User: How can a small helical protein grip a patch where exposed aromatic rings sit among flexible, positively charged side chains? The target is a BPSL0067 family protein from Betaproteobacteria.

Target sequence: MAYVYAQVDDLEGTEKVGSKQCVALLQQYAGLPRTSSWKEGKAVLGELTLPKGTAIATFVNGRYPNQGSGNHAAIYISQTLNGIWVMDQWASDTSKPKVSKRFLRRKGKNADGAYIDPSNNADAYSVIE

Starting binder, 76 residues: VKFKPIDEDYTMEELIEERVRLNLMGAMYYEELQKLDRLKEEYPDDVAIHEMIDMIDDVMVILGKREEKVMELMEQ

Co-folded model of the target and the binder:
């Protein structure tokens, strides 16, 4: 089942949590388990009834890989036709010292069918189940 | 393109018109950004490609903020 933290707007501007990695935010506030148990749910774009605060991530072959780049997890706020608004944190992004709301535009797929820059690409995000 | 602030003085007709305009602009920029993202992979050190992407990305953030506000007012 999907994980939801309905008070997601209250997180903007708060201190980064845990290891400061993107997953730590979801584990702290939305109660997500270890990433090894995560399964890919529905794609975020096009799901107009998706509740605000739903935990979302990029997936590779239905799983969230434990690798240093190319994957990301965030808390969903809303979507437009051009992308999604999320609340997230990044350990490596010192220009954003706190939990922040950001817009992820659609970037589509490359010629091989893989998502372009998946962590920054709205098309790449699915619900975490 | 001129971005008049969206506020509570907009009529429903104006909000619908603005959403159509934002959708059309978004589709145009989305197509252009797809081309640029692929060129960036081929020419990662080309400054002009990076500058064009950055400029259009800034516009896409503005379009996203405006569309969010339009939808908020339409739900009132």
């Amino acid at each position: 089942m999907a994980y939801v933290y309905a008070q997601v707007d209250d997180l903007e501007g708060t201190e980064k949590v845990g290891s400061k990695q993107c997953v730590a935010l979801l584990q702290q506030y939305a109660g997500l388990p270890r990433t090894s148990s995560w399964k890919e749910g529905k794609a975020v774009l096009g799901e107009l009834t998706l509740p605000k605060g739903t935990a979302i991530a990029t997936f590779v072959n239905g799983r969230y890989p434990n690798q240093g780049s190319g994957n990301h997890a965030a808390i969903y706020i809303s979507q437009t036709l051009n992308g999604i608004w999320v609340m997230d944190q990044w350990a490596s992004d010192t220009s954003k010292p706190k939990v922040s709301k950001r817009f992820l535009r659609r970037k589509g797929k490359n010629a091989d069918g893989a998502y372009i820059d998946p962590s920054n690409n709205a098309d790449a995000y699915s619900v975490i189940e | 393109v001129k971005f008049k602030p969206i506020d509570e003085d907009y009529t429903m007709e104006e909000l619908i018109e603005e959403r159509v305009r934002l959708n059309l602009m978004g589709a145009m920029y989305y197509e252009e950004l797809q081309k640029l993202d692929r060129l960036k992979e081929e020419y990662p050190d080309d400054v002009a490609i990076h500058e064009m992407i950055d400029m259009i990305d800034d516009v896409m953030v503005i379009l996203g903020k405006r569309e969010e506000k339009v939808m908020e007012l339409m739900e009132q």

Reply: Burying rings sheds water, while burying charges usually requires polar partners. Every structure and binding outcome here is computed, not measured.

User: Binder G26 grazes target N82, Y30 rests against target R106 and K107, and K65 against target W85. If I introduce G26K, Y30D and K65F, does binding go down?

Reply: Yes, it is predicted to drop. No reliable pose emerges. Losing the tyrosine ring or crowding position 26 could be responsible.

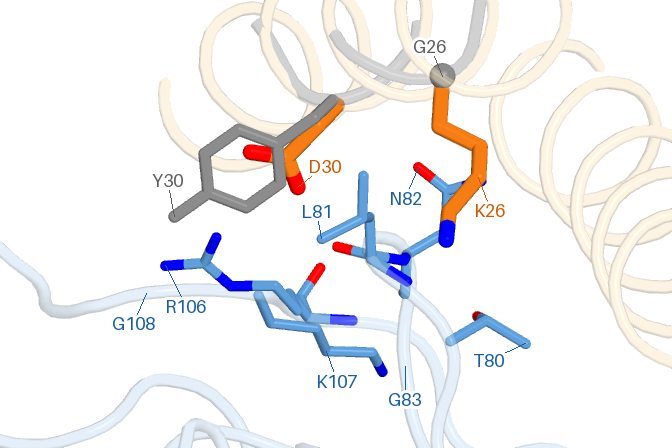
Y30D and G26K overlaid on the earlier pose near target N82, R106 and K107, with old side chains gray, new ones orange and target residues blue. In every panel, a dashed line is a polar contact in that particular model; the discussion ignores those that don't recur across predictions.

User: Binder Q34 brushes target K107 and G108, and D37 forms a salt bridge with target R105. Is Q34E with D37E a gain or a loss?

Reply: A predicted loss, with no dependable pose. Glutamate keeps aspartate's charge, but its extra length may misplace the bridge.

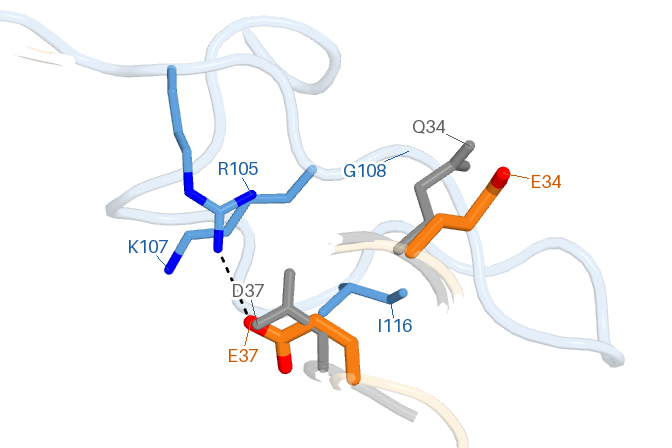
D37E and Q34E near target R105 and K107.

User: G64, in the binder's second helix, lightly touches target T80, W85 and F103. Tell me if G64A compromises binding.

Reply: It doesn't; modelled binding strengthens. The added methyl nestles against both rings, probably filling a gap while steadying the helix. This becomes the best design so far.

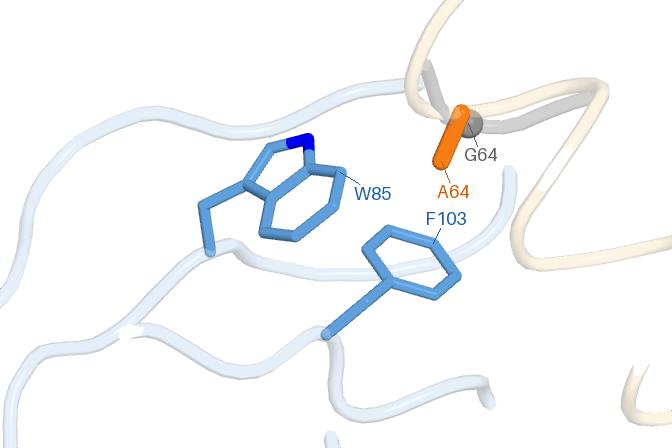
G64A beside target W85 and F103.

User: Binder Q34 skims target K107, E67 meets target T80, and E68 lies against target W85 while pairing with target K101. With Q34E, E67D and E68D, does binding go down?

Reply: Yes, it drops in the prediction. D68 keeps both partners, but D67 scarcely reaches T80 and E34 has no lasting contact. The shorter acids may lack reach.

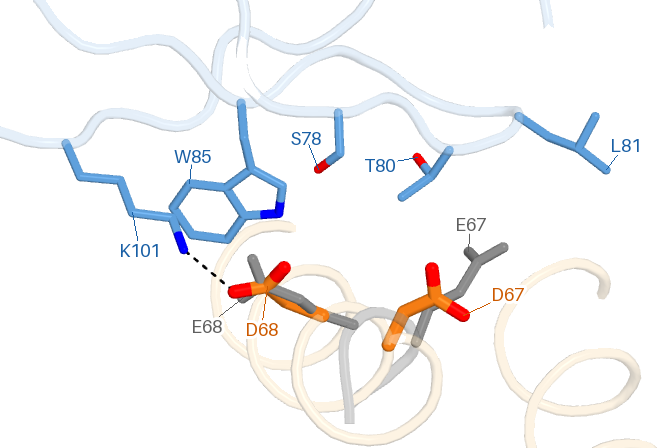
E68D and E67D near target T80, W85 and K101.

User: Binder A64 sits against target W85 and F103. Is A64V a gain or a loss?

Reply: A large predicted loss, leaving no credible pose. Branched valine is probably too bulky for the space alanine fills.

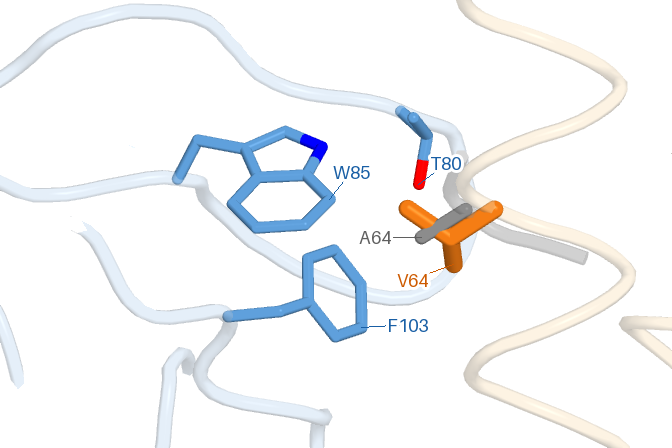
A64V beside target T80, W85 and F103.

User: Binder Y30 leans on target R106, and Q34 grazes target K107. Tell me if Y30H with Q34E compromises binding.

Reply: No, predicted binding is about the same, so neither is kept. Histidine's ring still covers R106, while E34 makes no persistent contact. Since Q34E is tolerable here, D37E looks the likelier cause of their joint loss.

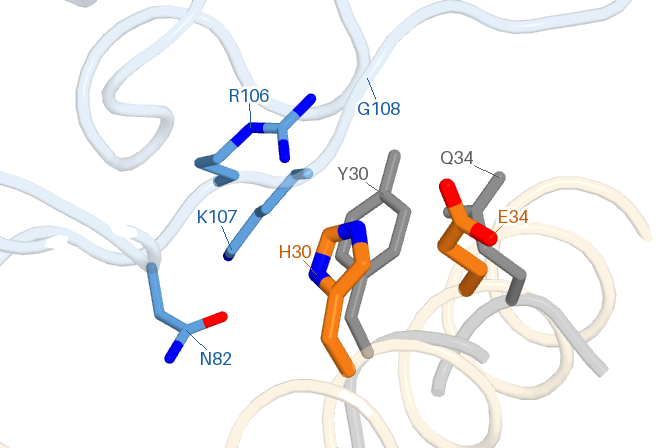
Y30H and Q34E near target R106 and K107.

User: Binder Y30 still meets target R106, while M71 has no regular partner. With Y30H and M71Q, does binding go down?

Reply: No, it is predicted to go up, and both carry forward. H30 now also hydrogen-bonds to R106, plausibly through a ring nitrogen. Q71 stays off the target, but the previous mutant had H30 without improving, so histidine cannot take sole credit.

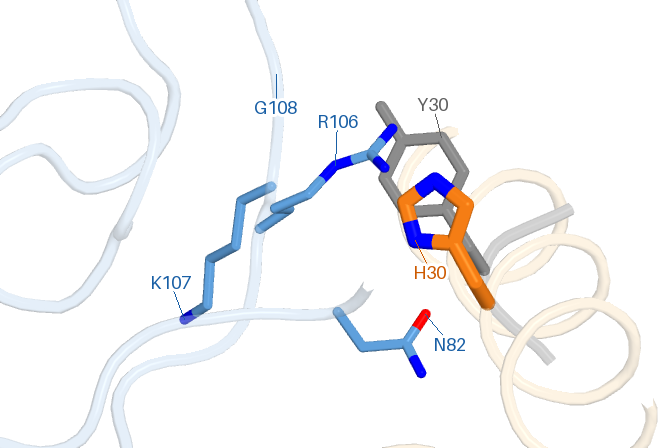
Y30H beside target R106.

User: Binder L33 presses on target R105, K65 on target W85, and D54 on nothing consistently. Are L33G, D54A and K65R a gain or a loss?

Reply: A predicted gain, and all three join the best design so far. G33 scarcely meets R105, R65 retains W85, and A54 stays clear. Binder D37 gains target K107 and I116, and binder I56 replaces D57 in packing against R105. Removing leucine may let the helices settle differently, though no mutation is isolated.

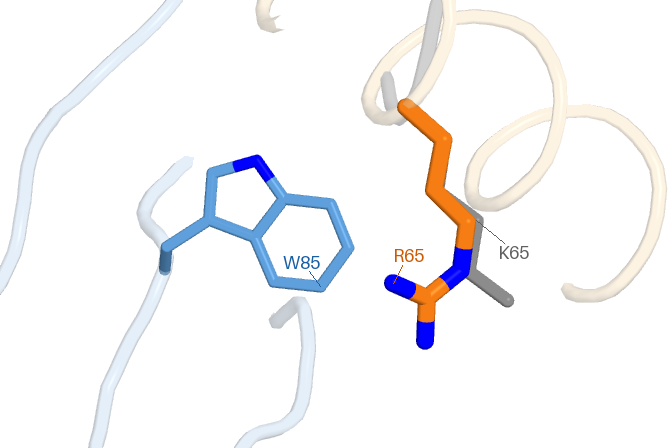
K65R beside target W85.

User: Binder H30 hydrogen-bonds to target R106, G33 skims target R105, and R65 covers target W85. Tell me if H30E, G33E and R65M compromise binding.

Reply: Yes, predicted binding is severely compromised, and the pose becomes uncertain. Acids facing arginines sound attractive, but ring packing and fit may matter more here.

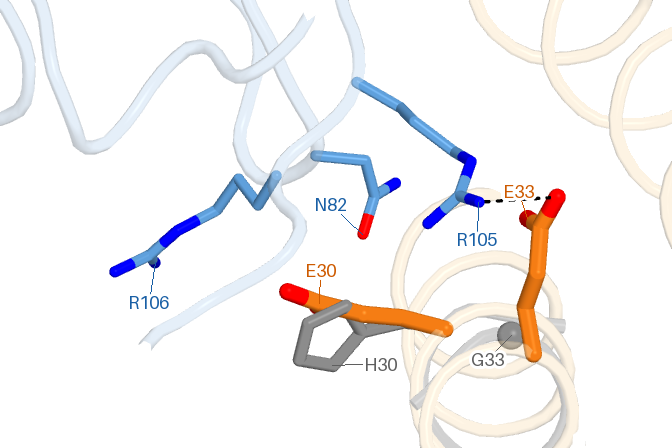
H30E and G33E near target R105 and R106.

User: Binder I56 contacts target R105, E67 target T80, and E68 target W85 and K101. If I introduce I56T, E67R and E68D, does binding go down?

Reply: Yes, the computed drop is large. T56 and R67 lose their partners, D68 trades packing and its salt bridge for a hydrogen bond to W85, and binder H30's hydrogen bond disappears. Weakening both ends of the interface probably adds up.

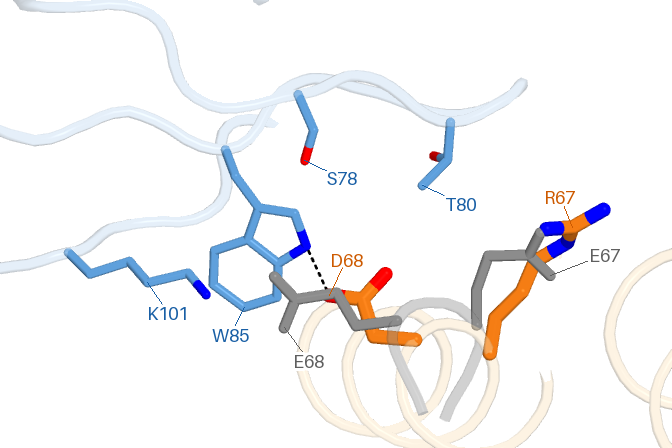
E68D and E67R near target T80, W85 and K101.

User: Binder N23 rests on target L81, V61 brushes target W85 and F103, and R65 lies along W85. Are N23D, V61L and R65L a gain or a loss?

Reply: Seemingly neither; the prediction is a wash, and none is kept. Both leucines meet W85, but D23 only grazes L81 and binder M60 leaves F103. These changes may cancel.

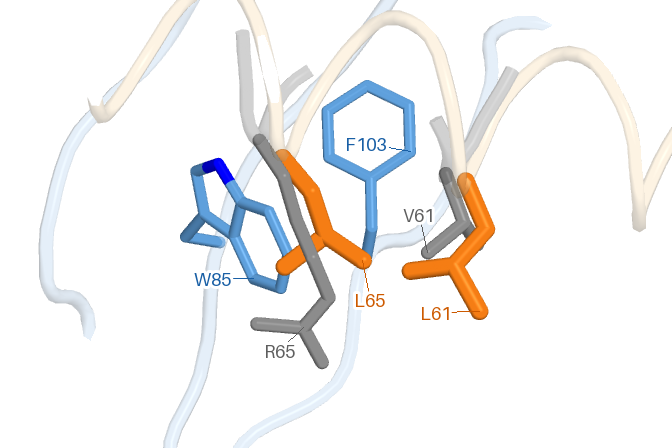
V61L and R65L near target W85 and F103.

User: Binder A64 touches target W85 and F103, and E67 target T80. Tell me if A64S with E67I compromises binding.

Reply: Yes, modelled binding is compromised. S64 keeps both rings, I67 merely brushes target T80 and N82, and binder E68 stops packing against W85. A hydroxyl may suit this greasy spot poorly, though isoleucine could share the blame.

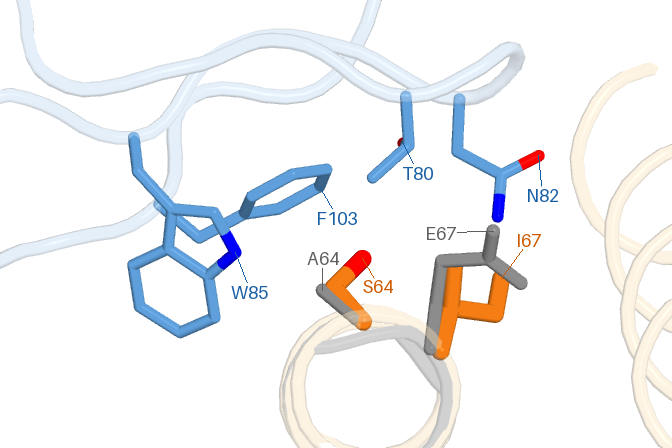
A64S and E67I near target T80, W85 and F103.

User: Binder E31, H50 and M52 have no stable hold on the target. With E31N, H50N and M52R, does binding go down?

Reply: No, it is predicted to rise, and all three carry forward. The new residues also stay off the target, yet binder R38 gains a hydrogen bond to target K109's backbone while binder H30 loses its bond to target R106. Any effect seems indirect, and the contacts leave its cause unclear.

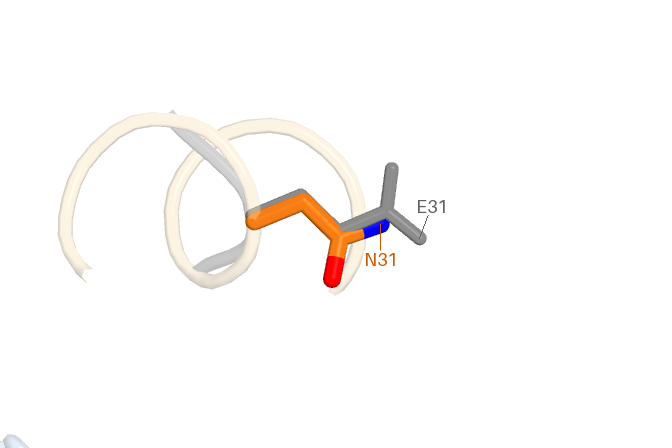
E31N, with no target residue close enough to draw.

User: Binder G26 grazes target N82, and A64 meets target W85 and F103. Is G26P with A64E a gain or a loss?

Reply: A large predicted loss. P26 still grazes N82, and E64 keeps the rings and hydrogen-bonds to target T80 and N82. However, binder I56 and M60 leave target R105, and binder D37 leaves target I116. Glutamate's bulk may displace the binder, or proline may distort the first helix.

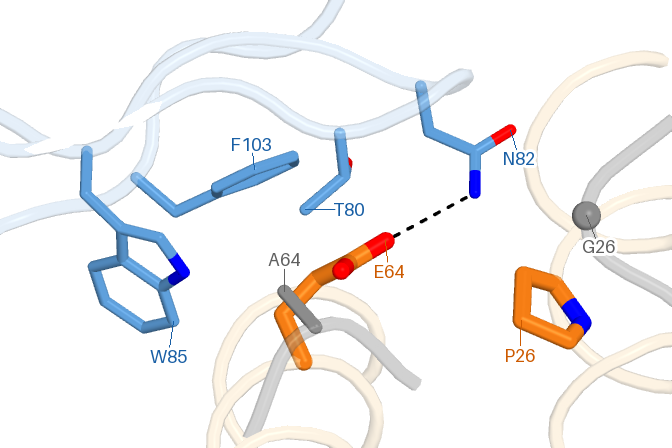
A64E and G26P near target T80, N82, W85 and F103.

User: Binder G33 skims target R105, I56 presses against it, and loop residue D45 has no fixed partner. Tell me if G33L, D45N and I56L compromise binding.

Reply: No, predicted binding is intact but no better, so none is kept. Binder L33 and D57 now pack against R105, while L56 and M60 leave it, and M60 also leaves target F103. N45 stays clear. There seems to be more than one way to cradle this arginine.

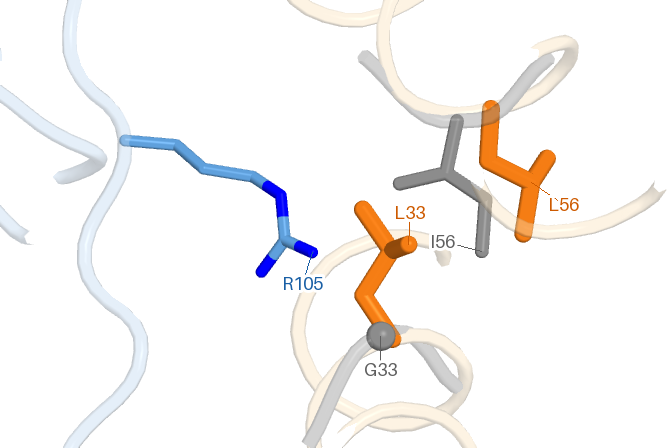
G33L and I56L around target R105.

User: Binder H30 rests on target R106, while V20 and A54 sit off the interface. With V20A, H30Y and A54S, does binding go down?

Reply: Yes, it drops in the prediction. Y30 still covers R106, and the other two remain apart from the target, so contacts don't explain the loss.

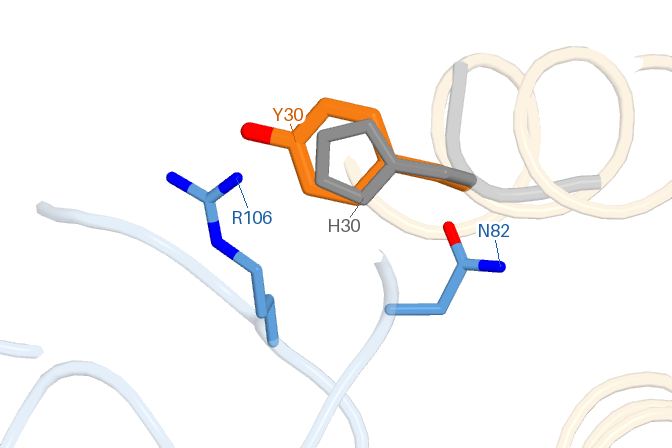
H30Y near target N82 and R106.

User: Binder E75 makes no lasting target contact. Is E75A a gain or a loss?

Reply: A predicted wash, so it isn't kept. A75 is also out of contact. Binder H30 regains its hydrogen bond to target R106, suggesting that this bond alone counts for little.

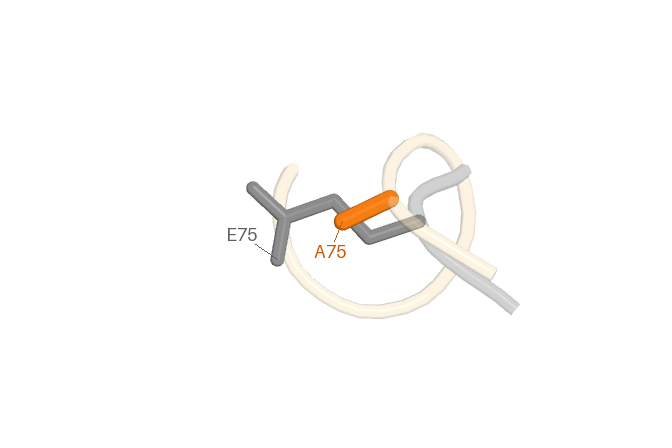
E75A, with no target residue close enough to draw.

User: Binder N23 touches target L81, R38 hydrogen-bonds to target K109's backbone, and I53 brushes target R105. Tell me if N23A, R38F and I53S compromise binding.

Reply: Yes, predicted binding is badly compromised. A23 loses L81, and F38, unable to donate that hydrogen bond, only grazes target A111. S53 still brushes R105, but binder I56 and M60 leave it. Several supports fail together, which likely explains the size of the drop.

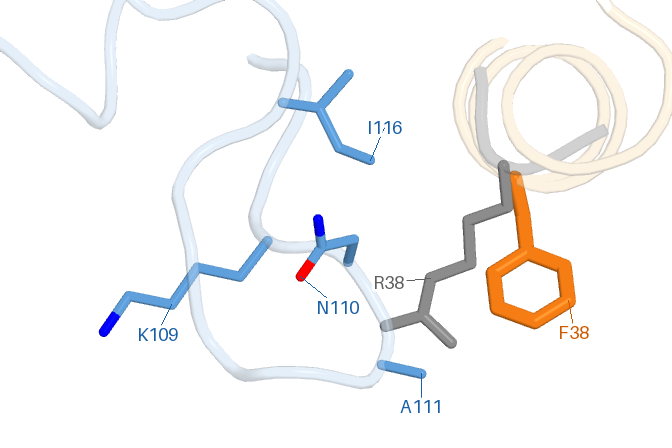
R38F near target K109, N110 and A111.

User: Which design is best overall, and what does this target want?

Reply: The best carries Y30H, E31N, L33G, H50N, M52R, D54A, G64A, K65R and M71Q. Its modelled interface is confident, and its predicted binding is far better than the start's.

Final binder: VKFKPIDEDYTMEELIEERVRLNLMGAMYHNEGQKLDRLKEEYPDDVAINERIAMIDDVMVILARREEKVQELMEQ

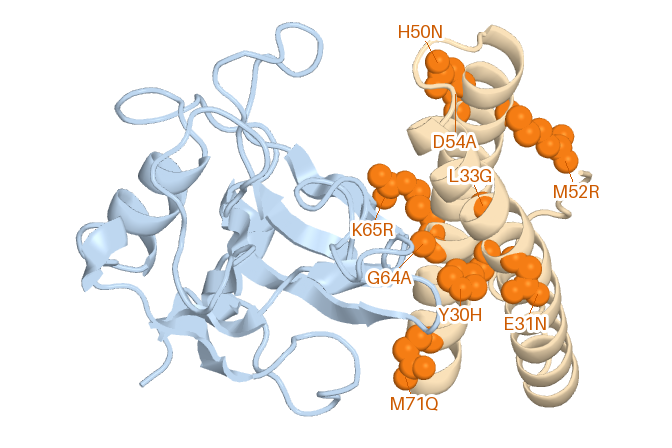
The final complex, with the target pale blue, the binder pale orange and changed side chains as orange spheres.

The clearest preference in the predictions is alanine at binder position 64, against target W85 and F103. They also favor surrounding target R105 with acids for its charge, binder D37 and D57, and nonpolar side chains for its stem, such as binder I56 and M60.

Evidence from combined mutations, which is less certain, favors a ring at binder position 30 against target R106, and long glutamates at 67 and 68 to reach target T80, W85 and K101. Binder position 65 can cover W85 with lysine, arginine or leucine. At the edges, the best design has binder N23 against target L81, with binder R38 and E41 hydrogen-bonding to target K109's backbone and N110, respectively.

The predictions argue against bulk at binder position 64, acids replacing the ring at 30, lengthening D37, shortening the glutamates at 67 and 68, and changes that strip the packing from target R105.